The target is the tetracyclin repressor-like C-terminal domain-containing protein from Actinomycetes.

Target sequence: MTTSHPTTSDLRAGRAELTRFVRERADLTSRELGFGWAGVAAAPSTYQQLRGAFAHSQETGDPLPVSSLFCESTTYDSPEDNIRFRYYHDVHHVRLGLSFNLDDELELAQWHLNVLALAGFGKGSLPYELLTADLVGQIFLMGVIGRFPLDQSRFVATCHEAGLVSGLLAEIRRLP

Starting minibinder sequence: EERLLKNAEKATPRELIRVAQVALKYLKDRPGEYSSFEDALEAVLEDFFNEGFDDSVDEEEDEELMSNLHKRRPPV

This is the structural model for those sequences.
């Protein structure tokens, strides 16, 4: 299915809608769990570490540590919104029993997209496209070349302008 | 490129990641056979859709690469 590219104003609006969704989901999730998040440099980086941190937060009410690294270039409206998404994403690794392996990351990414669609931003909407590029794009690049996009905001914009596959190829071409 | 993009859109994300992993491995293991990643990717993707291949995940290699996803670091 081929569609025309949205304008720059549409991109900004789609980003704002996606950011609002993430803010709502992070707030709701923190109320359901009884703990929020704290951005830190050295957050849990293995699934076992995350489960341990989750259990600690669940027992004590202390905020869950989530990475605050490299949030300046972000798909969302602010670095703080990126940290909100990391919280939302990290807790759902635990809540859904999904580890950090490739298949489980893709399953969790699809779960996020499904929740977004139920909130009114289904497949074909700009928020859905942006989240796909953000999540599936990062999983793809990590699984194939072991790296994140050089500049996340630019990567997502490229995927929006030229399509996901073209954006991925552009990142892969940065290899020597 | 137009054919590559068209065929890539037919694949699921899991399939495309696997095809890309194989293409990158071919570039590494078969020096000189492909002039670029795109050439290797196009060839592997064609083989996948025309003949199919074992798409089972190499869990050890995947785990090694994916271990960095949660370090939240950009590439250098």
């Amino acid at each position: 299915m081929t569609t025309s590219h949205p304008t720059t104003s549409d991109l900004r609006a789609g980003r704002a809608e996606l950011t609002r969704f993430v803010r709502e989901r992070a707030d709701l999730t923190s109320r359901e769990l009884g703990f929020g998040w704290a951005g830190v440099a050295a957050a849990p980086s293995t699934y076992q570490q995350l489960r341990g941190a989750f259990a600690h937060s669940q027992e004590t009410g202390d905020p869950l540590p989530v990475s605050s690294l490299f949030c300046e270039s972000t798909t969302y409206d602010s670095p703080e919104d990126n940290i909100r998404f990391r919280y939302y994403h990290d807790v759902h690794h635990v809540r859904l029993g999904l580890s950090f392996n490739l298949d489980d990351e893709l399953e969790l990414a699809q779960w996020h997209l499904n929740v977004l669609a139920l909130a009114g931003f289904g497949k074909g909407s700009l928020p859905y496209e942006l989240l796909t590029a953000d999540l599936v794009g990062q999983i793809f690049l990590m699984g194939v070349i072991g790296r994140f996009p050089l500049d996340q905001s630019r990567f997502v914009a490229t995927c929006h302008e030229a399509g996901l596959v073209s954006g991925l190829l552009a990142e892969i071409r940065r290899l020597p | 490129e137009e054919r590559l993009l068209k065929n890539a859109e037919k694949a699921t994300p899991r399939e495309l990641i696997r095809v890309a992993q194989v293409a990158l491995k071919y570039l590494k293991d078969r020096p000189g056979e492909y002039s670029s990643f795109e050439d290797a990717l196009e060839a592997v993707l064609e083989d996948f859709f025309n003949e199919g291949f074992d798409d089972s995940v190499d869990e050890e290699e995947d785990e090694e690469l994916m271990s960095n996803l949660h370090k939240r670091r950009p590439p250098v």

All structures and binding outcomes described here are computed rather than measured.

## Variant 1: helix 3, helix 4 and the tail

The binder receives p.Phe37Met, p.Asn68Ser, p.Arg72Leu and p.Pro75Leu. Originally, Phe37 rests on target Leu169 and Ile172, Asn68 on target Met142, Arg72 on target Ser67 and Arg86, and Pro75 along target Arg147 to Leu150.

The variant greatly underperforms the starting design in silico, leaving that design as the incumbent. No reliable binding geometry emerges, so the loss cannot be traced to any one replacement.

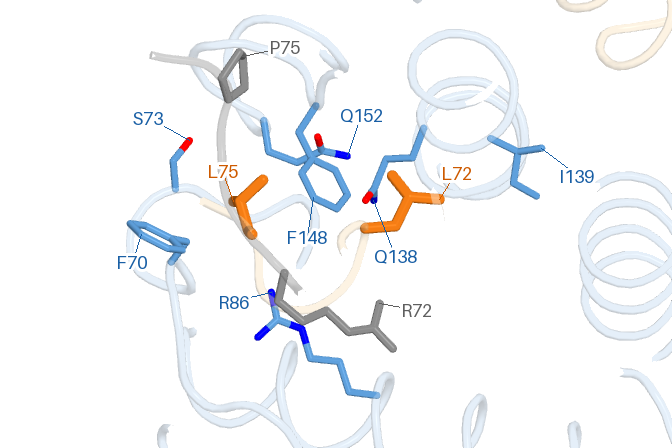
The p.Arg72Leu and p.Pro75Leu replacements, overlaid on the starting pose, with old side chains gray, new ones orange and target residues, including Phe70, Arg86 and Phe148, blue. These views use one predicted model apiece and draw its polar contacts as dashes; the text follows the consensus of the predictions, so the two can differ.

## Variant 2: position 17

A single replacement, p.Ile17Tyr, alters a helix 2 residue nestled against target Leu102, Leu106 and Phe140.

In silico, it underperforms by a wide margin and cannot be placed on the target with confidence. A bulky ring with a polar hydroxyl probably fits poorly among these hydrophobic side chains.

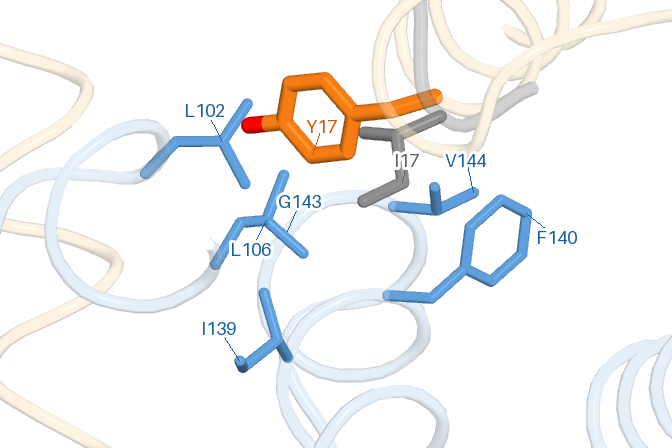
The p.Ile17Tyr replacement among target Leu102, Leu106 and Phe140.

## Variant 3: two leucines

Here p.Leu41Gln accompanies p.Leu65His. Binder Leu41 only grazes target Leu169, while Leu65 covers target Gly143.

The pair substantially underperforms in silico. Gln41 remains marginal, and His65 hydrogen-bonds to the backbone of target Met142 and Gly143, but binder Pro13, His70 and Pro75 each lose a contact. The new bonds may not repay the cost of burying polar groups where leucines sat.

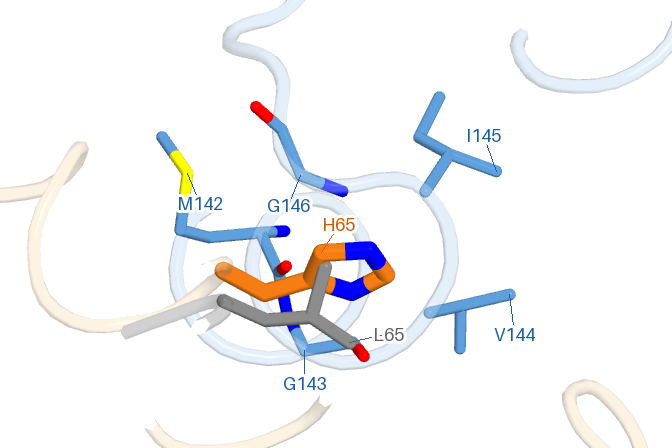
The p.Leu65His replacement beside target Met142 to Gly146.

## Variant 4: the amino terminus

The replacement p.Glu1Asp shortens a side chain that forms a salt bridge with target Arg173.

This variant outperforms the incumbent in silico and takes its place. Asp1 has no persistent partner, and binder His70 loses its packing against target His93. The contacts do not explain the gain, though the terminal salt bridge appears dispensable.

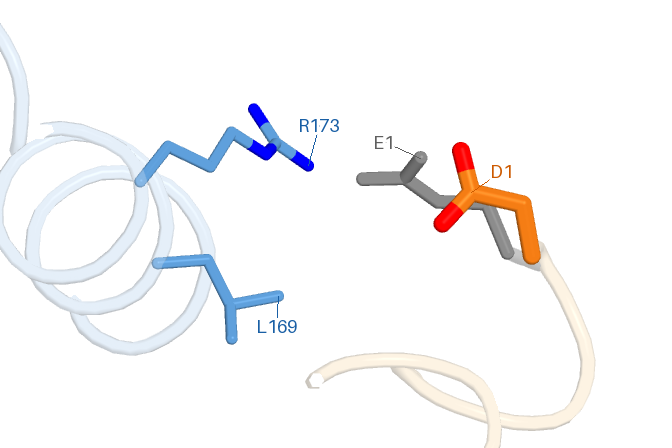
The p.Glu1Asp replacement with target Leu169 and Arg173.

## Variant 5: positions 20 and 66

Next come p.Ala20Ser in helix 2 and p.Met66Phe in helix 4. Ala20 touches target Phe140 and Val144; Met66 meets target Leu102, Glu105 and Met142.

Together they outperform the incumbent in silico, and both are carried forward. Ser20 keeps alanine's partners, while Phe66 lies against target Leu102, Ile139 and Gly143. Binder Ile17, Arg18 and Gln21 gain contacts with that same patch. The ring plausibly fills a nonpolar surface shared by both helices, although its contribution is not isolated.

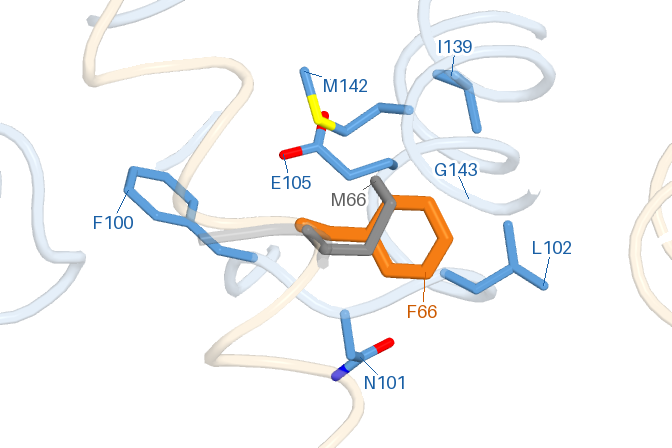
The p.Met66Phe replacement near target Leu102, Ile139 and Gly143.

## Variant 6: positions 20 and 70

This variant combines p.Ser20Tyr and p.His70Ala. Ser20 faces target Phe140 and Val144, while His70 touches target Ser45, His93 and Phe100 and hydrogen-bonds to target Glu105.

It underperforms heavily in silico. Tyr20 retains only target Val144, Ala70 retains only target Phe100, and binder helix 1 loses its contacts with target Val165. Crowding at position 20, removal of the histidine's hydrogen bond, or both could be responsible.

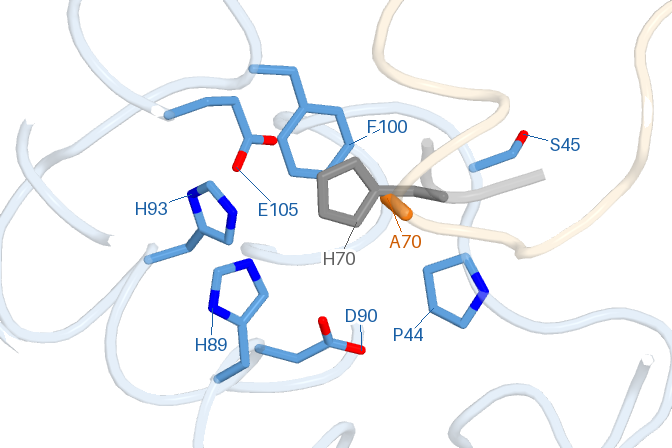
The p.His70Ala replacement with target Ser45, His93, Phe100 and Glu105.

## Variant 7: three helices

The replacements are p.Ile17Leu, p.Glu38Arg, p.Ser67Arg and p.Lys71Leu. Ile17 sits among target Leu102, Leu106, Ile139 and Phe140, and Glu38 touches target Leu169 and pairs with target Arg173. Binder Ser67 skims target Ser45 and Phe100, and Lys71 also meets that serine.

The combination strongly underperforms in silico, with no dependable pose. Repulsion between binder Arg38 and target Arg173 is one possible cause.

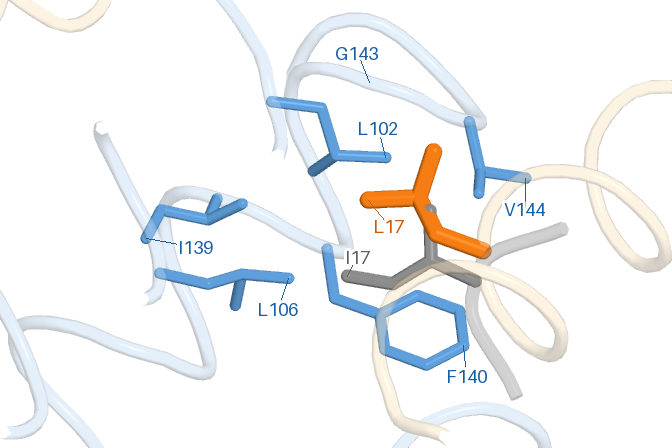
The p.Ile17Leu replacement among target Leu102, Leu106, Ile139 and Phe140.

## Variant 8: positions 24, 49, 73 and 74

The binder takes p.Leu24Phe, p.Phe49Leu, p.Arg73Glu and p.Pro74Gly. Leu24 contacts target Val144, and Phe49 has no lasting target contact. In the tail, Arg73 brushes target Phe70 and Phe148, and Pro74 rests on target Phe70.

In silico, the variant outperforms the incumbent, and all four replacements are kept. Phe24 spans target Val144 and Ile145, and binder Phe37 now reaches that valine too. Leu49 stays off the interface, while Glu73 and Gly74 make only glancing contacts. Broader hydrophobic coverage may explain the gain, but no single replacement can take the credit.

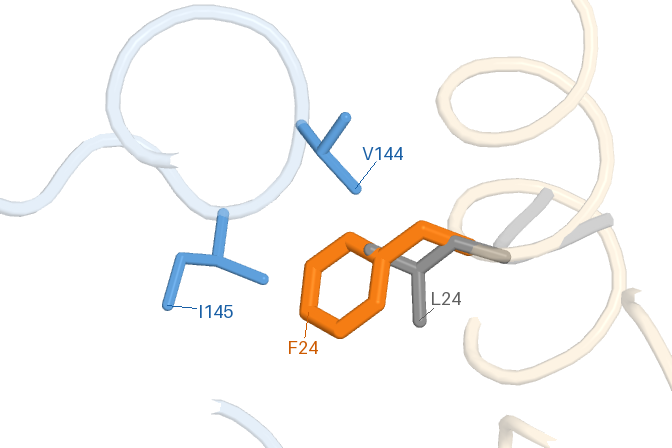
The p.Leu24Phe replacement beside target Val144 and Ile145.

## Variant 9: positions 16 and 38

Two aromatic residues enter through p.Leu16Phe and p.Glu38Tyr. Leu16 leans on target Phe140, and Glu38 lies against target Leu169 while forming its salt bridge with target Arg173.

The result underperforms severely in silico. Phe16 adds a contact with target Val165, but Tyr38 finds no stable partner. The lost salt bridge may outweigh the extra nonpolar contact.

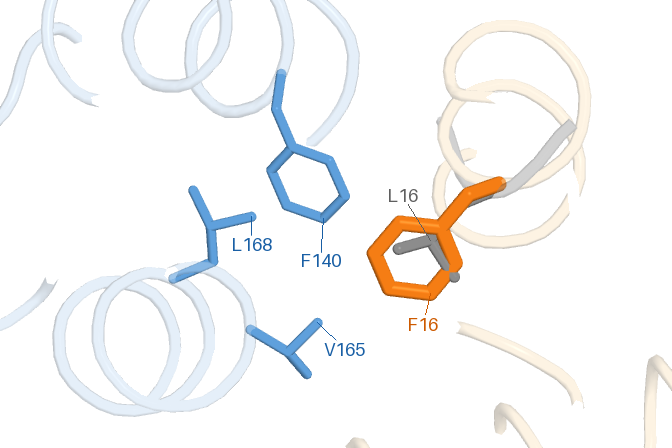
The p.Leu16Phe replacement with target Phe140, Val165 and Leu168.

## Variant 10: positions 1, 24, 59 and 68

This set comprises p.Asp1Asn, p.Phe24Met, p.Glu59Thr and p.Asn68Gln. Asp1 scarcely reaches target Arg173, Phe24 covers target Val144 and Ile145, Glu59 has no regular target partner, and Asn68 touches target Met142.

The variant roughly matches the incumbent in silico and is not adopted. Met24 keeps only target Val144, Gln68 preserves asparagine's contact, and binder Ile17 gains target Ile139. A ring at position 24 therefore seems unnecessary, at least in this combination.

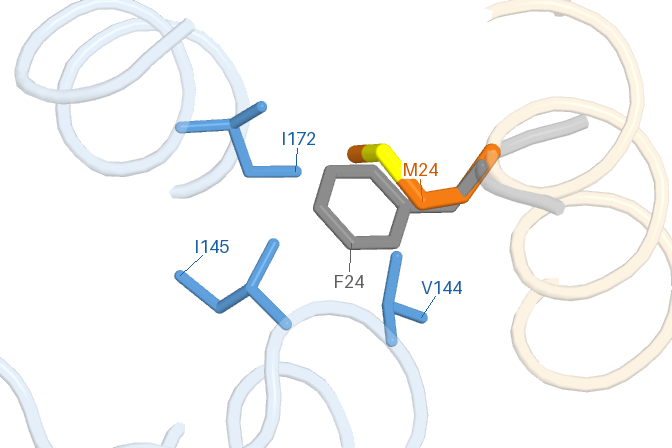
The p.Phe24Met replacement near target Val144, Ile145 and Ile172.

## Variant 11: positions 17, 65, 66 and 73

Here p.Ile17His joins p.Leu65Asn, p.Phe66Met and p.Glu73Ala. Ile17 contacts target Leu102, Leu106 and Phe140; Leu65 covers target Gly143; Phe66 meets target Asn101, Leu102, Ile139 and Gly143; and Glu73 grazes target Phe70.

In silico, this design greatly underperforms. His17 trades target Leu106 for Ile139 and Gly143, Asn65 nearly loses contact, Met66 shifts toward target Phe100 and Glu105, and Ala73 stays peripheral. Polar side chains at 17 and 65 probably suit this largely nonpolar surface poorly.

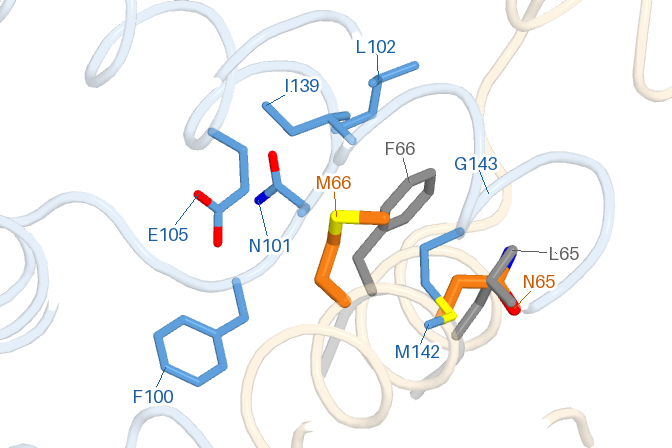
The p.Phe66Met and p.Leu65Asn replacements with target Leu102, Ile139, Met142 and Gly143.

## Variant 12: positions 17, 24, 66 and 73

The replacement p.Ile17Thr comes with three reversions: p.Phe24Leu, p.Phe66Met and p.Glu73Arg. Ile17 and Phe66 share target Leu102, Phe24 spans target Val144 and Ile145, and Glu73 skims target Phe70.

The variant underperforms in silico. Thr17 lacks the contacts with target Leu106 and Phe140, Leu24 gives up target Ile145, and Met66 exchanges target Gly143 for Met142. Thinner hydrophobic packing at several sites is the likely cost.

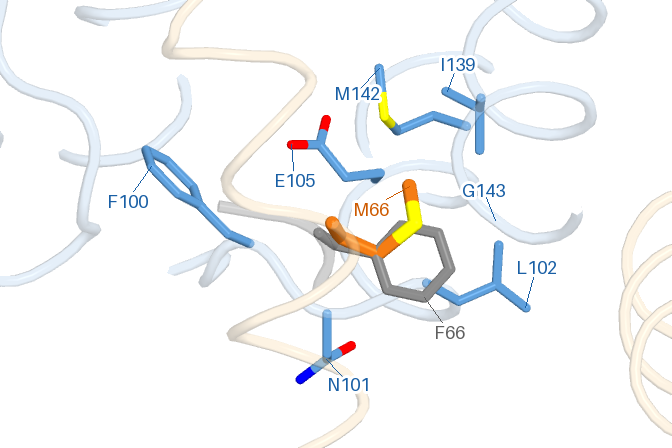
The p.Phe66Met replacement near target Asn101, Leu102, Ile139 and Met142.

## Variant 13: positions 24, 38, 72 and 73

The changes are p.Phe24Leu, p.Glu38Asp, p.Arg72Asp and p.Glu73Phe. Phe24 and Glu73 have the partners just described, and Glu38 lies along target Leu169 and Arg173. Arg72 touches target Ser67, Phe148 and the like-charged Arg86.

By a large margin, the variant underperforms in silico. Leu24 and Phe73 keep their predecessors' contacts. Asp38 retains the salt bridge but loses the packing, and Asp72 meets target Leu69 rather than pairing with target Arg86. Side-chain reach may matter at these two sites as well as charge.

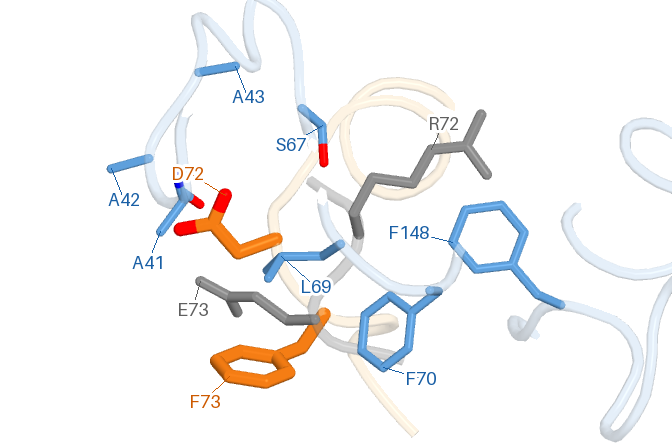
The p.Arg72Asp and p.Glu73Phe replacements with target Ser67, Leu69, Phe70 and Phe148.

## Variant 14: positions 63 and 66

Helix 4 receives p.Glu63Asn and p.Phe66Val. Glu63 hydrogen-bonds to target Ser99 and touches target Phe100, while Phe66 stretches from target Asn101 and Leu102 to Ile139 and Gly143.

The pair underperforms sharply in silico. Asn63 lacks the hydrogen bond and meets target Leu102 instead, and Val66 reaches only target Leu102 and Glu105. Both side chains seem too short to preserve the earlier interactions.

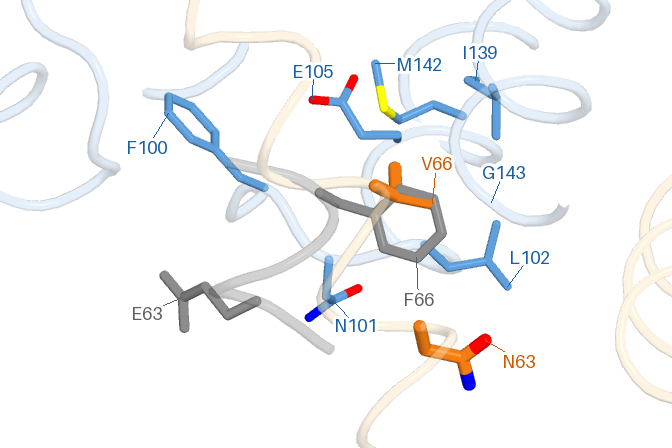
The p.Phe66Val and p.Glu63Asn replacements near target Phe100, Leu102, Glu105 and Ile139.

## Variant 15: helices 1 and 2

This variant carries p.Ala8Leu, p.Leu16His, p.Ile17Val and p.Phe24Trp. Ala8 touches target Val165, Leu16 and Ile17 share target Phe140, and Phe24 covers target Val144 and Ile145.

It underperforms the incumbent in silico. Trp24 extends to target Ile172 and Leu175, and His16 adds target Val165, but Leu8 only brushes that valine and Val17 loses target Leu106. Extra contact at the edge may not offset a smaller, more polar center.

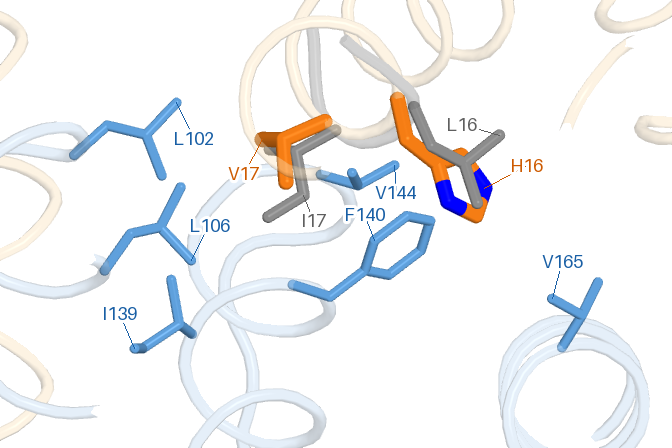
The p.Ile17Val and p.Leu16His replacements with target Leu102, Leu106, Phe140 and Val165.

## What the target wants

The best design is variant 8, which far outperforms the start in silico and has a confidently predicted interface. It carries p.Glu1Asp, p.Ala20Ser, p.Leu24Phe, p.Phe49Leu, p.Met66Phe, p.Arg73Glu and p.Pro74Gly.

Final sequence: DERLLKNAEKATPRELIRVSQVAFKYLKDRPGEYSSFEDALEAVLEDFLNEGFDDSVDEEEDEELFSNLHKREGPV

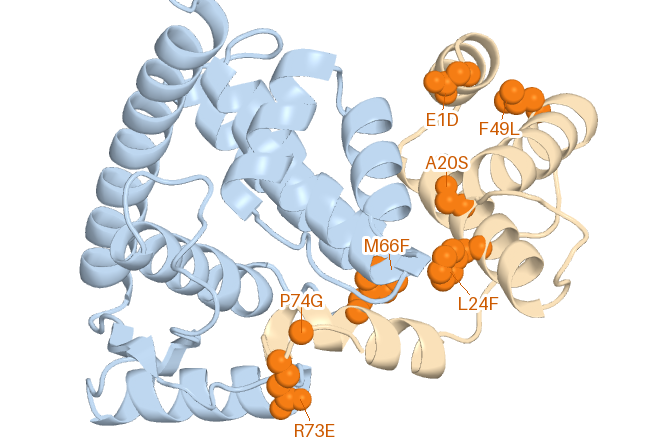
The final complex, with the target pale blue, the binder pale orange and side chains that differ from the start as orange spheres.

The predictions favor close hydrophobic coverage of target Leu102, Leu106 and the stretch from Ile139 to Ile145 by binder helices 2 and 4. On the binder, that means isoleucine at 17, leucines at 16 and 65, phenylalanine at 66, a small residue at 20 and a sizeable nonpolar one at 24. Binder Phe37 extends this surface to target Leu169 and Ile172.

Around that center, they favor polar side chains with enough reach: binder Glu38 for target Arg173, Glu63 for target Ser99, and His70 for target Glu105. They disfavor tyrosine at 17 or 20, polar replacements in the hydrophobic center, and shortening at 38, 63, 66 or 72, even when new contacts appear elsewhere. Of these cautions, only tyrosine at 17 is tested alone; the others are inferred from combined replacements.